A binder for this site on a nuclear transport factor 2 family protein from Microbacterium had to complement a chemically mixed surface. Aromatic and aliphatic side chains on a helix and nearby strands and loops lay among prolines and charged residues of both signs. Covering such a surface removes water from nonpolar and polar groups alike, which is favorable for the former but costly for the latter unless they find new partners.

Target sequence: MDEISRAANSAIEQLELELIVRDFITVLNEGSTRELHAFLADDIRYQPSAERTICGRSAVVSMIEDIKHTFEEWRTSMVSVAVTGDVVLAEQSLVLRLPGCRPHLVMGFASFRLESSRIAAWHQIHA

Starting sequence of the 64-residue helical minibinder: PPEWYRALARFLRRMGFPEDSPAFEALRRAAEEPDPDERERKMLRLVSAAVSLPPEELERRLRQ

In silico complex, binder last:
């Protein structure tokens, strides 16, 4: 395989990882939490901050359900995305609104490591 | 009580906080805040902390 073909295959693979993460965010924003299971590795490690790790698909989905049940609006926009190896890095903008309140805009940054087309590690920071 | 209060109270209960805990005291103080902007900041800080910290660490920080 020549160098041009290797570069094209690598670019296609990176695009596939980015699209998986973008689809995951779409389901987070608009879909049912049941639909999230297909995006997550069984043994996913989710860090909603540097100080906390939530392990396992069911536990991560449960946390997301609790958050979405609390907020009337929880929408993440992917502002800038980069892929390095099997990691998708994203600058994000989050709009969130509690019942009866106005919306708030929050900046975020996340990394997603993919294994077998599923998210195996997810680190999140919000500002 | 307002709907946001009920939503946050349920969230805290599901996270395992007793109603007499510092986390619920912080929720009650937010409800007593007369300035709507400061009230919302207190509400958001509480949710963020409850997601971001293990429950024991959140309670430790709130007692300080």
């Amino acid at each position: 395989m020549d160098e041009i073909s290797r570069a094209a295959n690598s670019a296609i693979e990176q695009l596939e990882l980015e699209l998986i993460v973008r689809d995951f965010i779409t389901v987070l924003n608009e879909g049912s939490t049941r639909e999230l299971h297909a995006f997550l590795a069984d043994d996913i490690r989710y860090q909603p901050s540097a100080e906390r790790t939530i392990c396992g698909r069911s536990a991560v989905v449960s946390m997301i359900e609790d958050i979405k049940h609390t907020f009337e609006e929880w929408r993440t926009s992917m502002v800038s995305v980069a892929v390095t190896g099997d990691v998708v890095l994203a600058e994000q903008s989050l709009v969130l609104r509690l019942p009866g309140c106005r919306p708030h805009l929050v900046m975020g940054f996340a990394s997603f490591r993919l294994e077998s087309s599923r998210i195996a590690a997810w680190h999140q920071i919000h500002a | 009580p307002p709907e946001w209060y009920r939503a946050l109270a349920r969230f805290l209960r599901r996270m395992g906080f007793p109603e007499d805990s510092p986390a619920f005291e912080a929720l009650r103080r937010a409800a007593e805040e007369p300035d709507p902007d400061e009230r919302e900041r207190k509400m958001l800080r509480l949710v963020s902390a409850a997601v971001s910290l293990p429950p024991e660490e959140l309670e430790r920080r709130l007692r300080q």

All structures and outcomes described here were computed from a structural model and are plausible predictions that no measurement has verified. Each mutant was made from, and compared with, the best design up to that point, called the working design.

## Mutant 1: position 7

With A to L at position 7, predicted binding was far weaker than in the starting design. The alanine, in helix 1, had rested against target T70 and P99, whereas the mutant could not be placed reliably on the target. The space there was probably too tight for leucine, and alanine was kept.

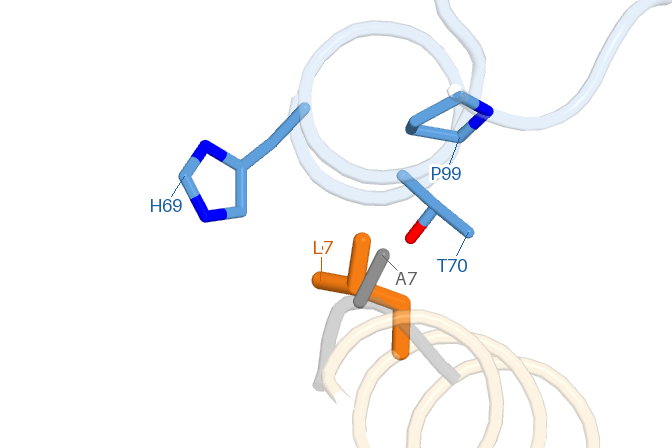
A to L at position 7, with the old side chain gray, the new one orange and target H69, T70 and P99 blue. Each close-up shows one of several predicted models, with close polar atoms joined by dashes; only those that persist from model to model count as bonds in the text.

## Mutant 2: position 3

The computed outcome of E to W at position 3 was a large loss of target engagement. The glutamate in helix 1 had lain against target P99, and with tryptophan no dependable binding mode emerged. The bulky indole may have crowded that target loop. It was not carried forward.

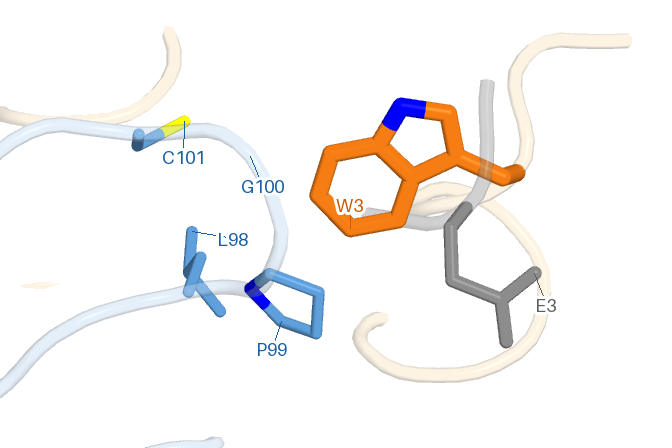
E to W at position 3, with target L98, P99, G100 and C101.

## Mutant 3: positions 40 and 54

The mutant combining E to A at position 40 with P to D at position 54 was expected to bind less tightly than the working design, and was set aside. Binder E40, in helix 3, had contacted target C101, formed a salt bridge with target R102, and hydrogen-bonded to the R102 backbone and target H104. Alanine only grazed H104. In the binder's loop, D54 gained a salt bridge to target R52, which proline had scarcely reached. Elsewhere, binder M43 and V51 parted from target L98 and I67, respectively. The loss could not be assigned to either substitution alone.

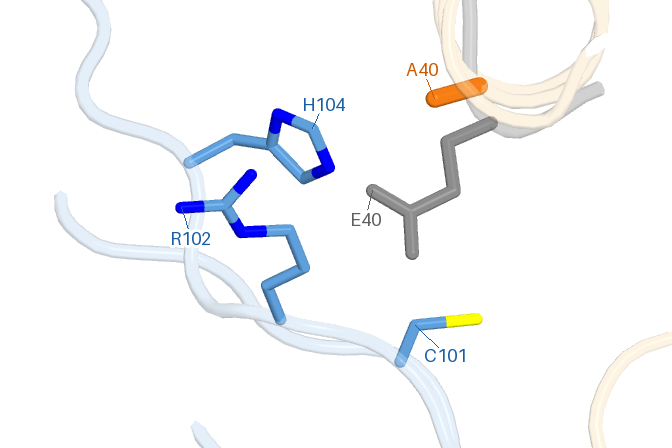
E to A at position 40, with target C101, R102 and H104.

## Mutant 4: position 50

Following A to D at position 50, the complex was predicted to be far less stable, so alanine stayed. Binder A50 had made a backbone hydrogen bond to target R52, and the mutant had no well-defined placement. Aspartate is generally unfavorable near the C-terminal end of a helix and may have disturbed this part of helix 3.

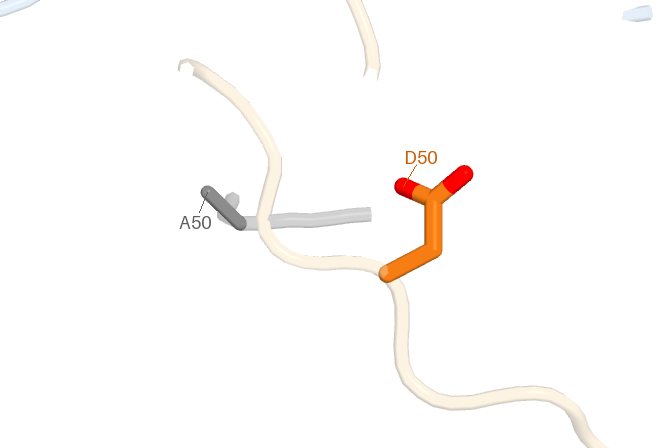
A to D at position 50, with the mutant laid onto the earlier design's pose.

## Mutant 5: position 4

When W to A at position 4 was modeled, it appeared to enhance binding greatly, and this mutant became the working design. The tryptophan in helix 1 had pressed against target P99 and C101, while alanine only skimmed that loop. Binder P1 now met target G100 and C101, and binder L44 replaced M43 against target L98. Removing the large ring probably let the surrounding surfaces settle together.

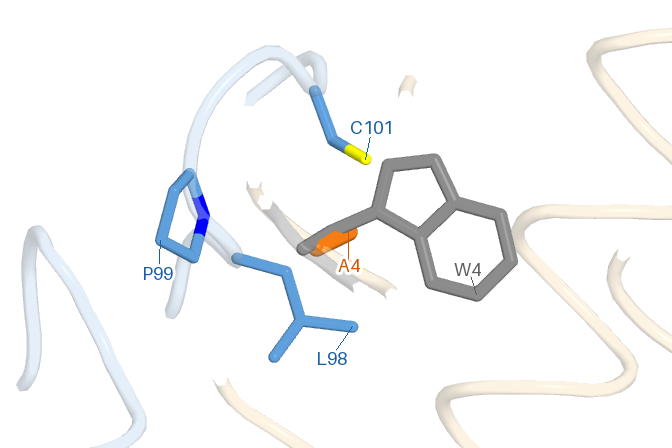
W to A at position 4, with target L98, P99 and C101.

## Mutant 6: position 3

Against the working design, E to A at position 3 gave roughly equivalent predicted binding and was not adopted. Alanine contacted target P99 as glutamate had. The contact therefore seemed to need no charge, consistent with bulk having been the difficulty with tryptophan.

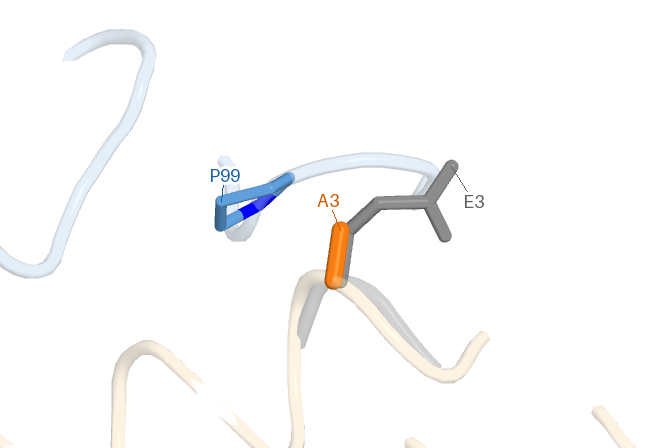
E to A at position 3, with target P99.

## Mutant 7: position 40

The predicted outcome of E to A at position 40 was improved engagement, and the substitution joined the working design. By this stage the glutamate no longer made its earlier polar contacts and simply lay against target C101. Alanine preserved that contact, and binder P54 came to rest on target R52. Shedding a carboxylate without a target partner may have lowered the cost of excluding water. The contrast with mutant 3 could reflect either the aspartate at position 54 there or the different residue at position 4.

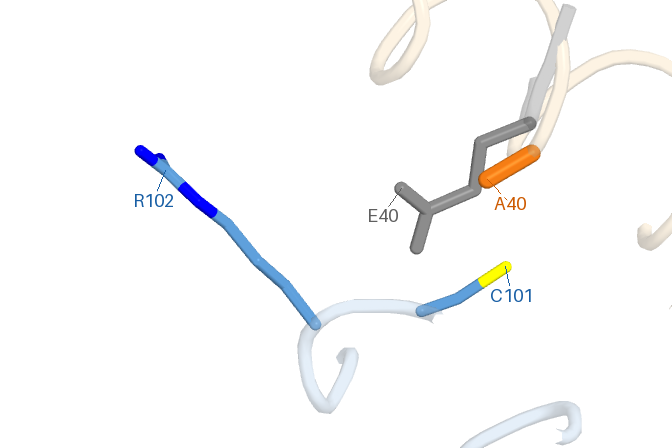
E to A at position 40, with target C101 and R102.

## Mutant 8: position 43

The mutant with M to R at position 43 was expected to bind less tightly than the working design. Arginine, in helix 3, lay against target L98, which methionine had only brushed, but binder A40 lost its contact with target C101. A charged side chain was probably a poor neighbor for this nonpolar patch, and methionine was retained.

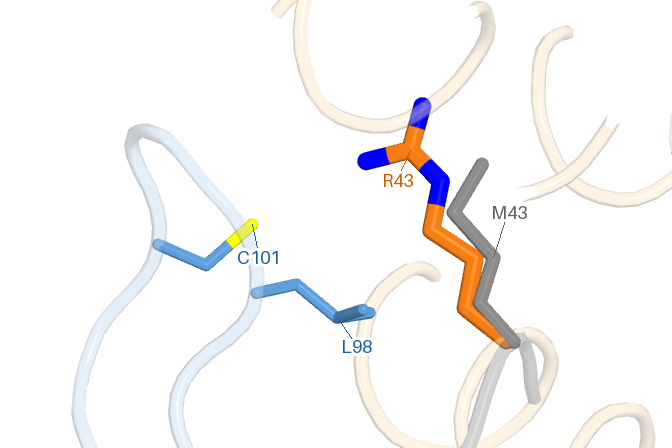
M to R at position 43, with target L98 and C101.

## Mutant 9: positions 11 and 53

Following F to K at position 11 and L to A at position 53, the modeled complex was far less stable, and neither was kept. Binder F11, in helix 1, had covered target D66 and I67, and binder L53, in a loop, had leaned on target E51. The mutant's position on the target was uncertain. Both substitutions removed nonpolar surface, so either could have contributed.

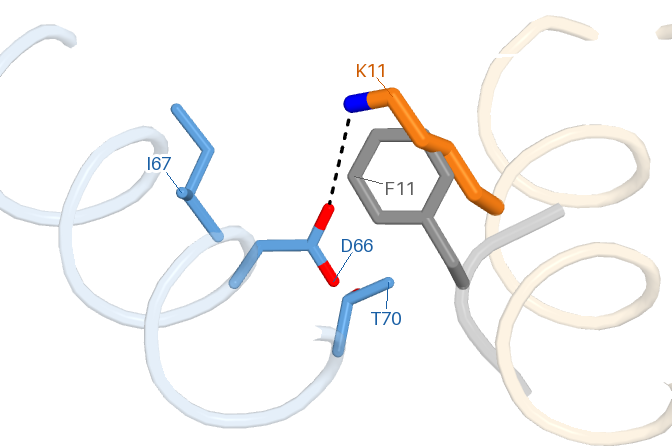
F to K at position 11, with target D66, I67 and T70.

## Mutant 10: position 1

In the model, P to L at position 1 appeared to leave binding essentially unaffected, and proline remained. The terminal proline had touched target G100 and C101, whereas leucine found no lasting partner. Those contacts therefore seemed to contribute little in themselves.

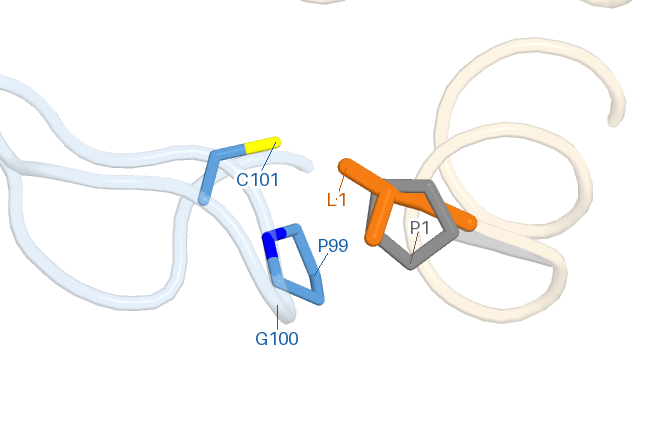
P to L at position 1, with target P99, G100 and C101.

## Mutant 11: position 10

Relative to the working design, R to P at position 10 gave far weaker predicted binding and was rejected. Arginine had lain along target H69 and hydrogen-bonded to it, while proline made no persistent contact. Binder A7 also left target T70, and binder P1 left target G100 and C101. Proline lacks the amide hydrogen that a helix needs, so these wider losses suggested a distortion of helix 1.

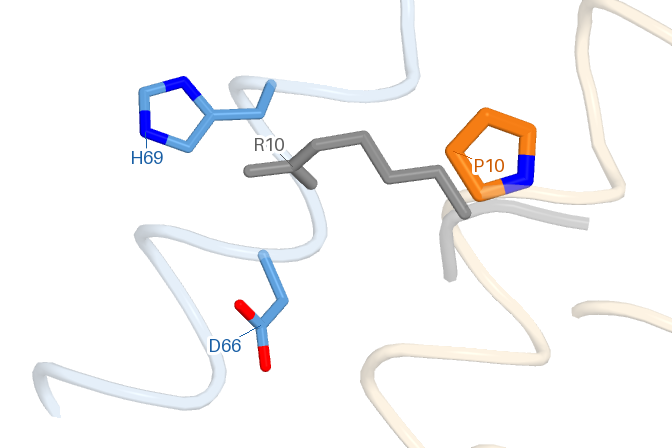
R to P at position 10, with target D66 and H69.

## Mutant 12: positions 15 and 47

The computed outcome of M to Q at position 15 with V to F at position 47 was an improvement in engagement, and both entered the working design. In helix 1, glutamine kept methionine's contact with target M63 and replaced simple packing against target D66 with a hydrogen bond. In helix 3, valine had reached only target F71, whereas phenylalanine spanned target I67, F71 and W74. Binder F11 also gained contact with target M63. An amide suits a carboxylate, and a phenyl ring suits an aromatic patch, but their contributions were not separated.

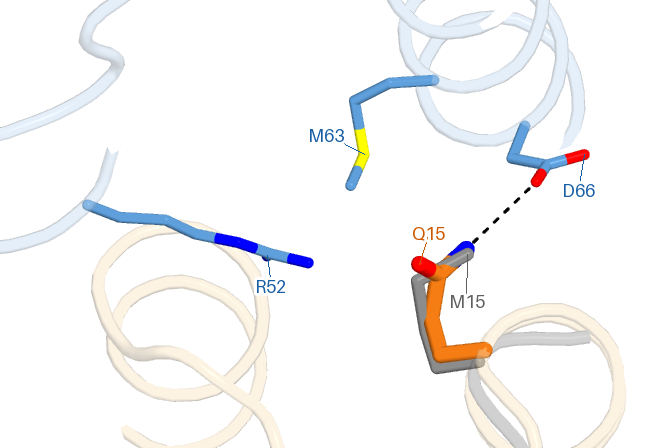
M to Q at position 15, with target R52, M63 and D66.

## Mutant 13: positions 4 and 8

The mutant carrying A to L at position 4 and L to Y at position 8 was expected to bind far less tightly, and was discarded. Binder L4 met target L98 more fully than alanine had. Binder Y8 kept the L98 contact and, like binder F47, now reached target T70. However, binder P1 and E3 lost their hold on the target loop from P99 to C101. Added bulk may have pushed the start of helix 1 away, although neither substitution was tested alone.

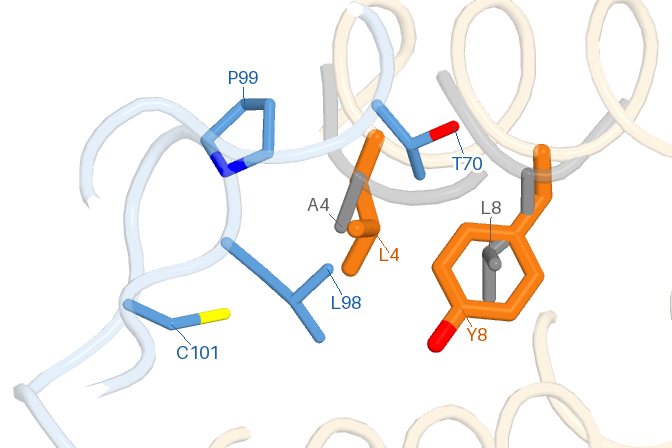
A to L at position 4 and L to Y at position 8, with target T70, L98, P99 and C101.

## Mutant 14: position 10

Following R to E at position 10, the complex was predicted to be about equally stable, and arginine was kept. Glutamate made only glancing contact with target H69, against which arginine had rested, while binder A4 and F11 gained contacts with target L98 and T70, respectively. Tolerance of a charge reversal supported the inference that proline had acted through the backbone.

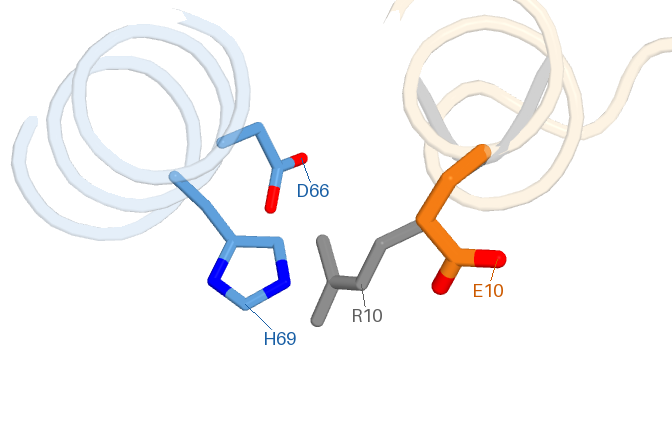
R to E at position 10, with target D66 and H69.

## Mutant 15: positions 14 and 50

Modeled together, R to N at position 14 and A to H at position 50 appeared to impair binding severely, and neither was retained. Binder R14, in helix 1, had formed a salt bridge with target D66, which the shorter, neutral asparagine hardly reached. Histidine preserved the backbone hydrogen bond to target R52, but binder V51 left target I67, and binder E57 approached the like-charged target E51. The broken salt bridge was a plausible cause, as was a shift of helix 3 around the histidine.

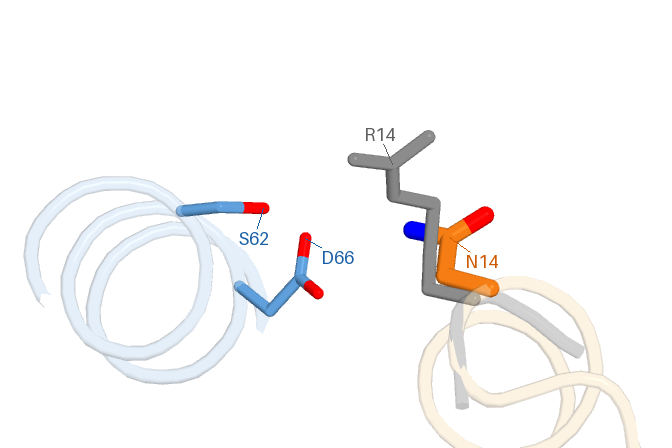
R to N at position 14, with target S62 and D66.

## Mutant 16: position 54

Compared with the working design, P to Q at position 54 was about equivalent in predicted binding. Both side chains lay against target R52, suggesting that this loop position did not require proline's rigid ring. The working design was unchanged.

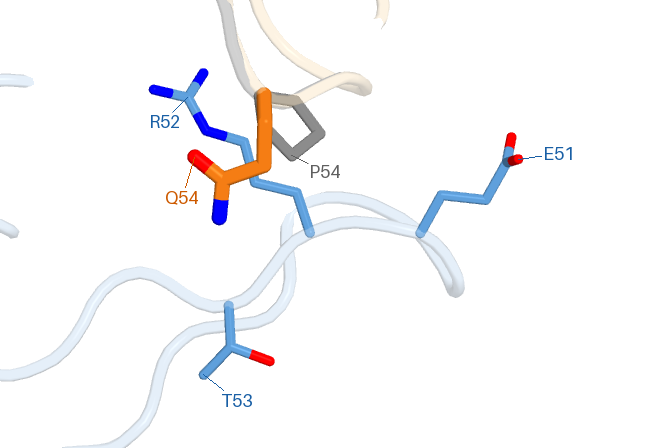
P to Q at position 54, with target E51, R52 and T53.

## Mutant 17: position 52

The predicted outcome of S to G at position 52 was no appreciable change in engagement, and serine stayed. At the end of helix 3, both residues made a backbone hydrogen bond to target S49, which probably explained why the side chain was dispensable.

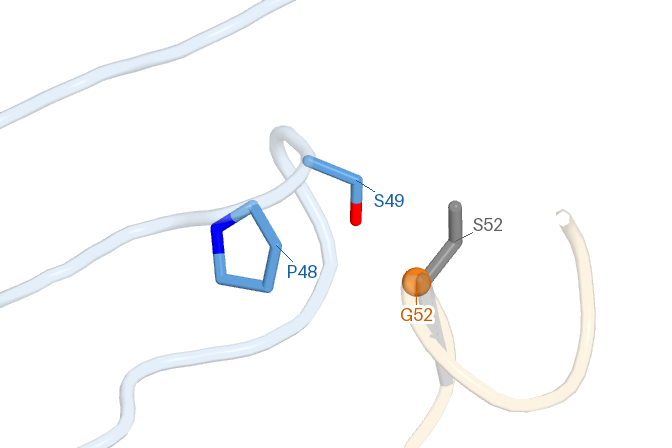
S to G at position 52, with target P48 and S49.

## Mutant 18: position 11

The mutant with F to Q at position 11 was expected to bind far less tightly than the working design, and was rejected. The phenyl ring had covered target M63, D66 and I67, whereas glutamine hydrogen-bonded to target T70. Although binder F47 also reached T70, binder Q15 lost target M63 and D66, binder V51 lost target I67, and binder E57 neared the negative charge of target E51. The ring thus seemed to anchor its neighbors in a way that a polar bond could not.

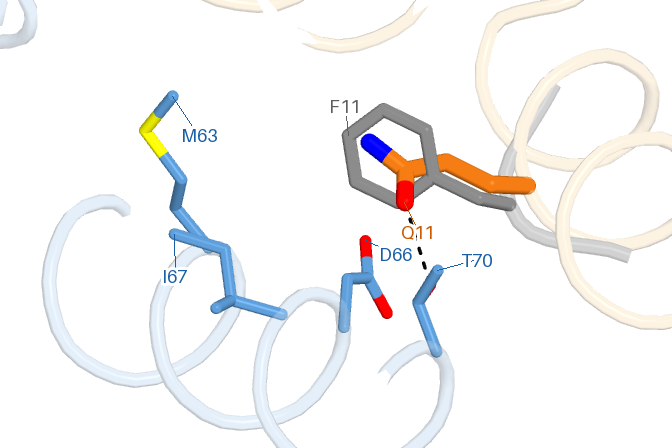
F to Q at position 11, with target M63, D66, I67 and T70.

## Mutant 19: position 3

Following E to S at position 3, the computed complex was about as stable as before, and glutamate was retained. Serine maintained the contact with target P99, as alanine had, again suggesting that side chains of modest size were interchangeable here.

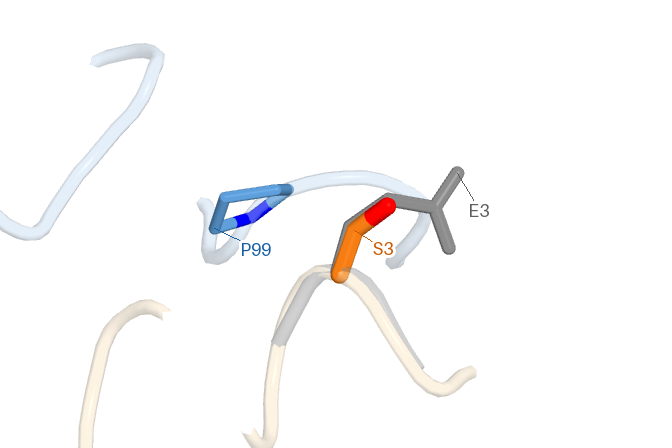
E to S at position 3, with target P99.

## The resulting design and the site's preferences

The best design overall was mutant 12, which was predicted to bind far better than the start. It carried W to A at position 4, M to Q at position 15, E to A at position 40 and V to F at position 47, and its interface was modeled with confidence.

Final sequence: PPEAYRALARFLRRQGFPEDSPAFEALRRAAEEPDPDERARKMLRLFSAAVSLPPEELERRLRQ

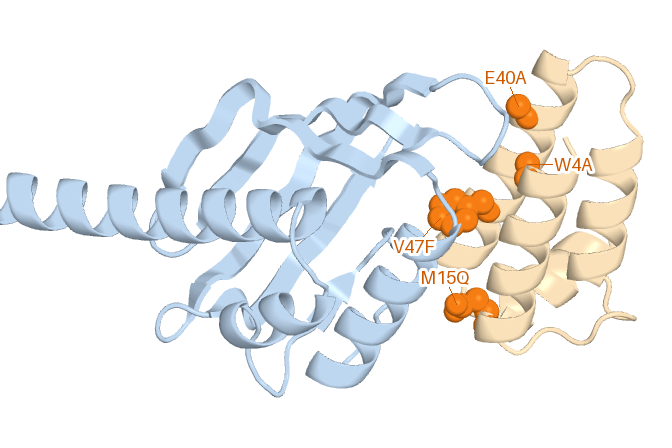
The whole final complex, with the target pale blue, the binder pale orange and the side chains that differ from the start shown as orange spheres.

The predictions favored a nonpolar center supplied by helices 1 and 3. The clearest case was phenylalanine at binder position 11, over target M63 and I67. Alongside it, binder F47 met target I67, F71 and W74, binder V51 met target P48 and I67, and binder L8 and L44 converged on target L98. Around this center, binder R14 and Q15 offered a positive charge and a hydrogen bond to target D66, although these positions, like position 47, were changed only in pairs. The backbone of binder positions 50 to 52 bonded to target R52 and S49. Salt bridges from binder D37 and R61 to target R102 and E51, respectively, were present but untested.

Facing the target loop from L98 to C101, the predictions favored small side chains, with alanine at binder positions 4, 7 and 40. Binder positions 1, 3, 10, 52 and 54 allowed some variation. They disfavored added bulk against that loop, proline within helix 1, arginine at position 43, aspartate at position 50, and a polar side chain in place of the ring at position 11.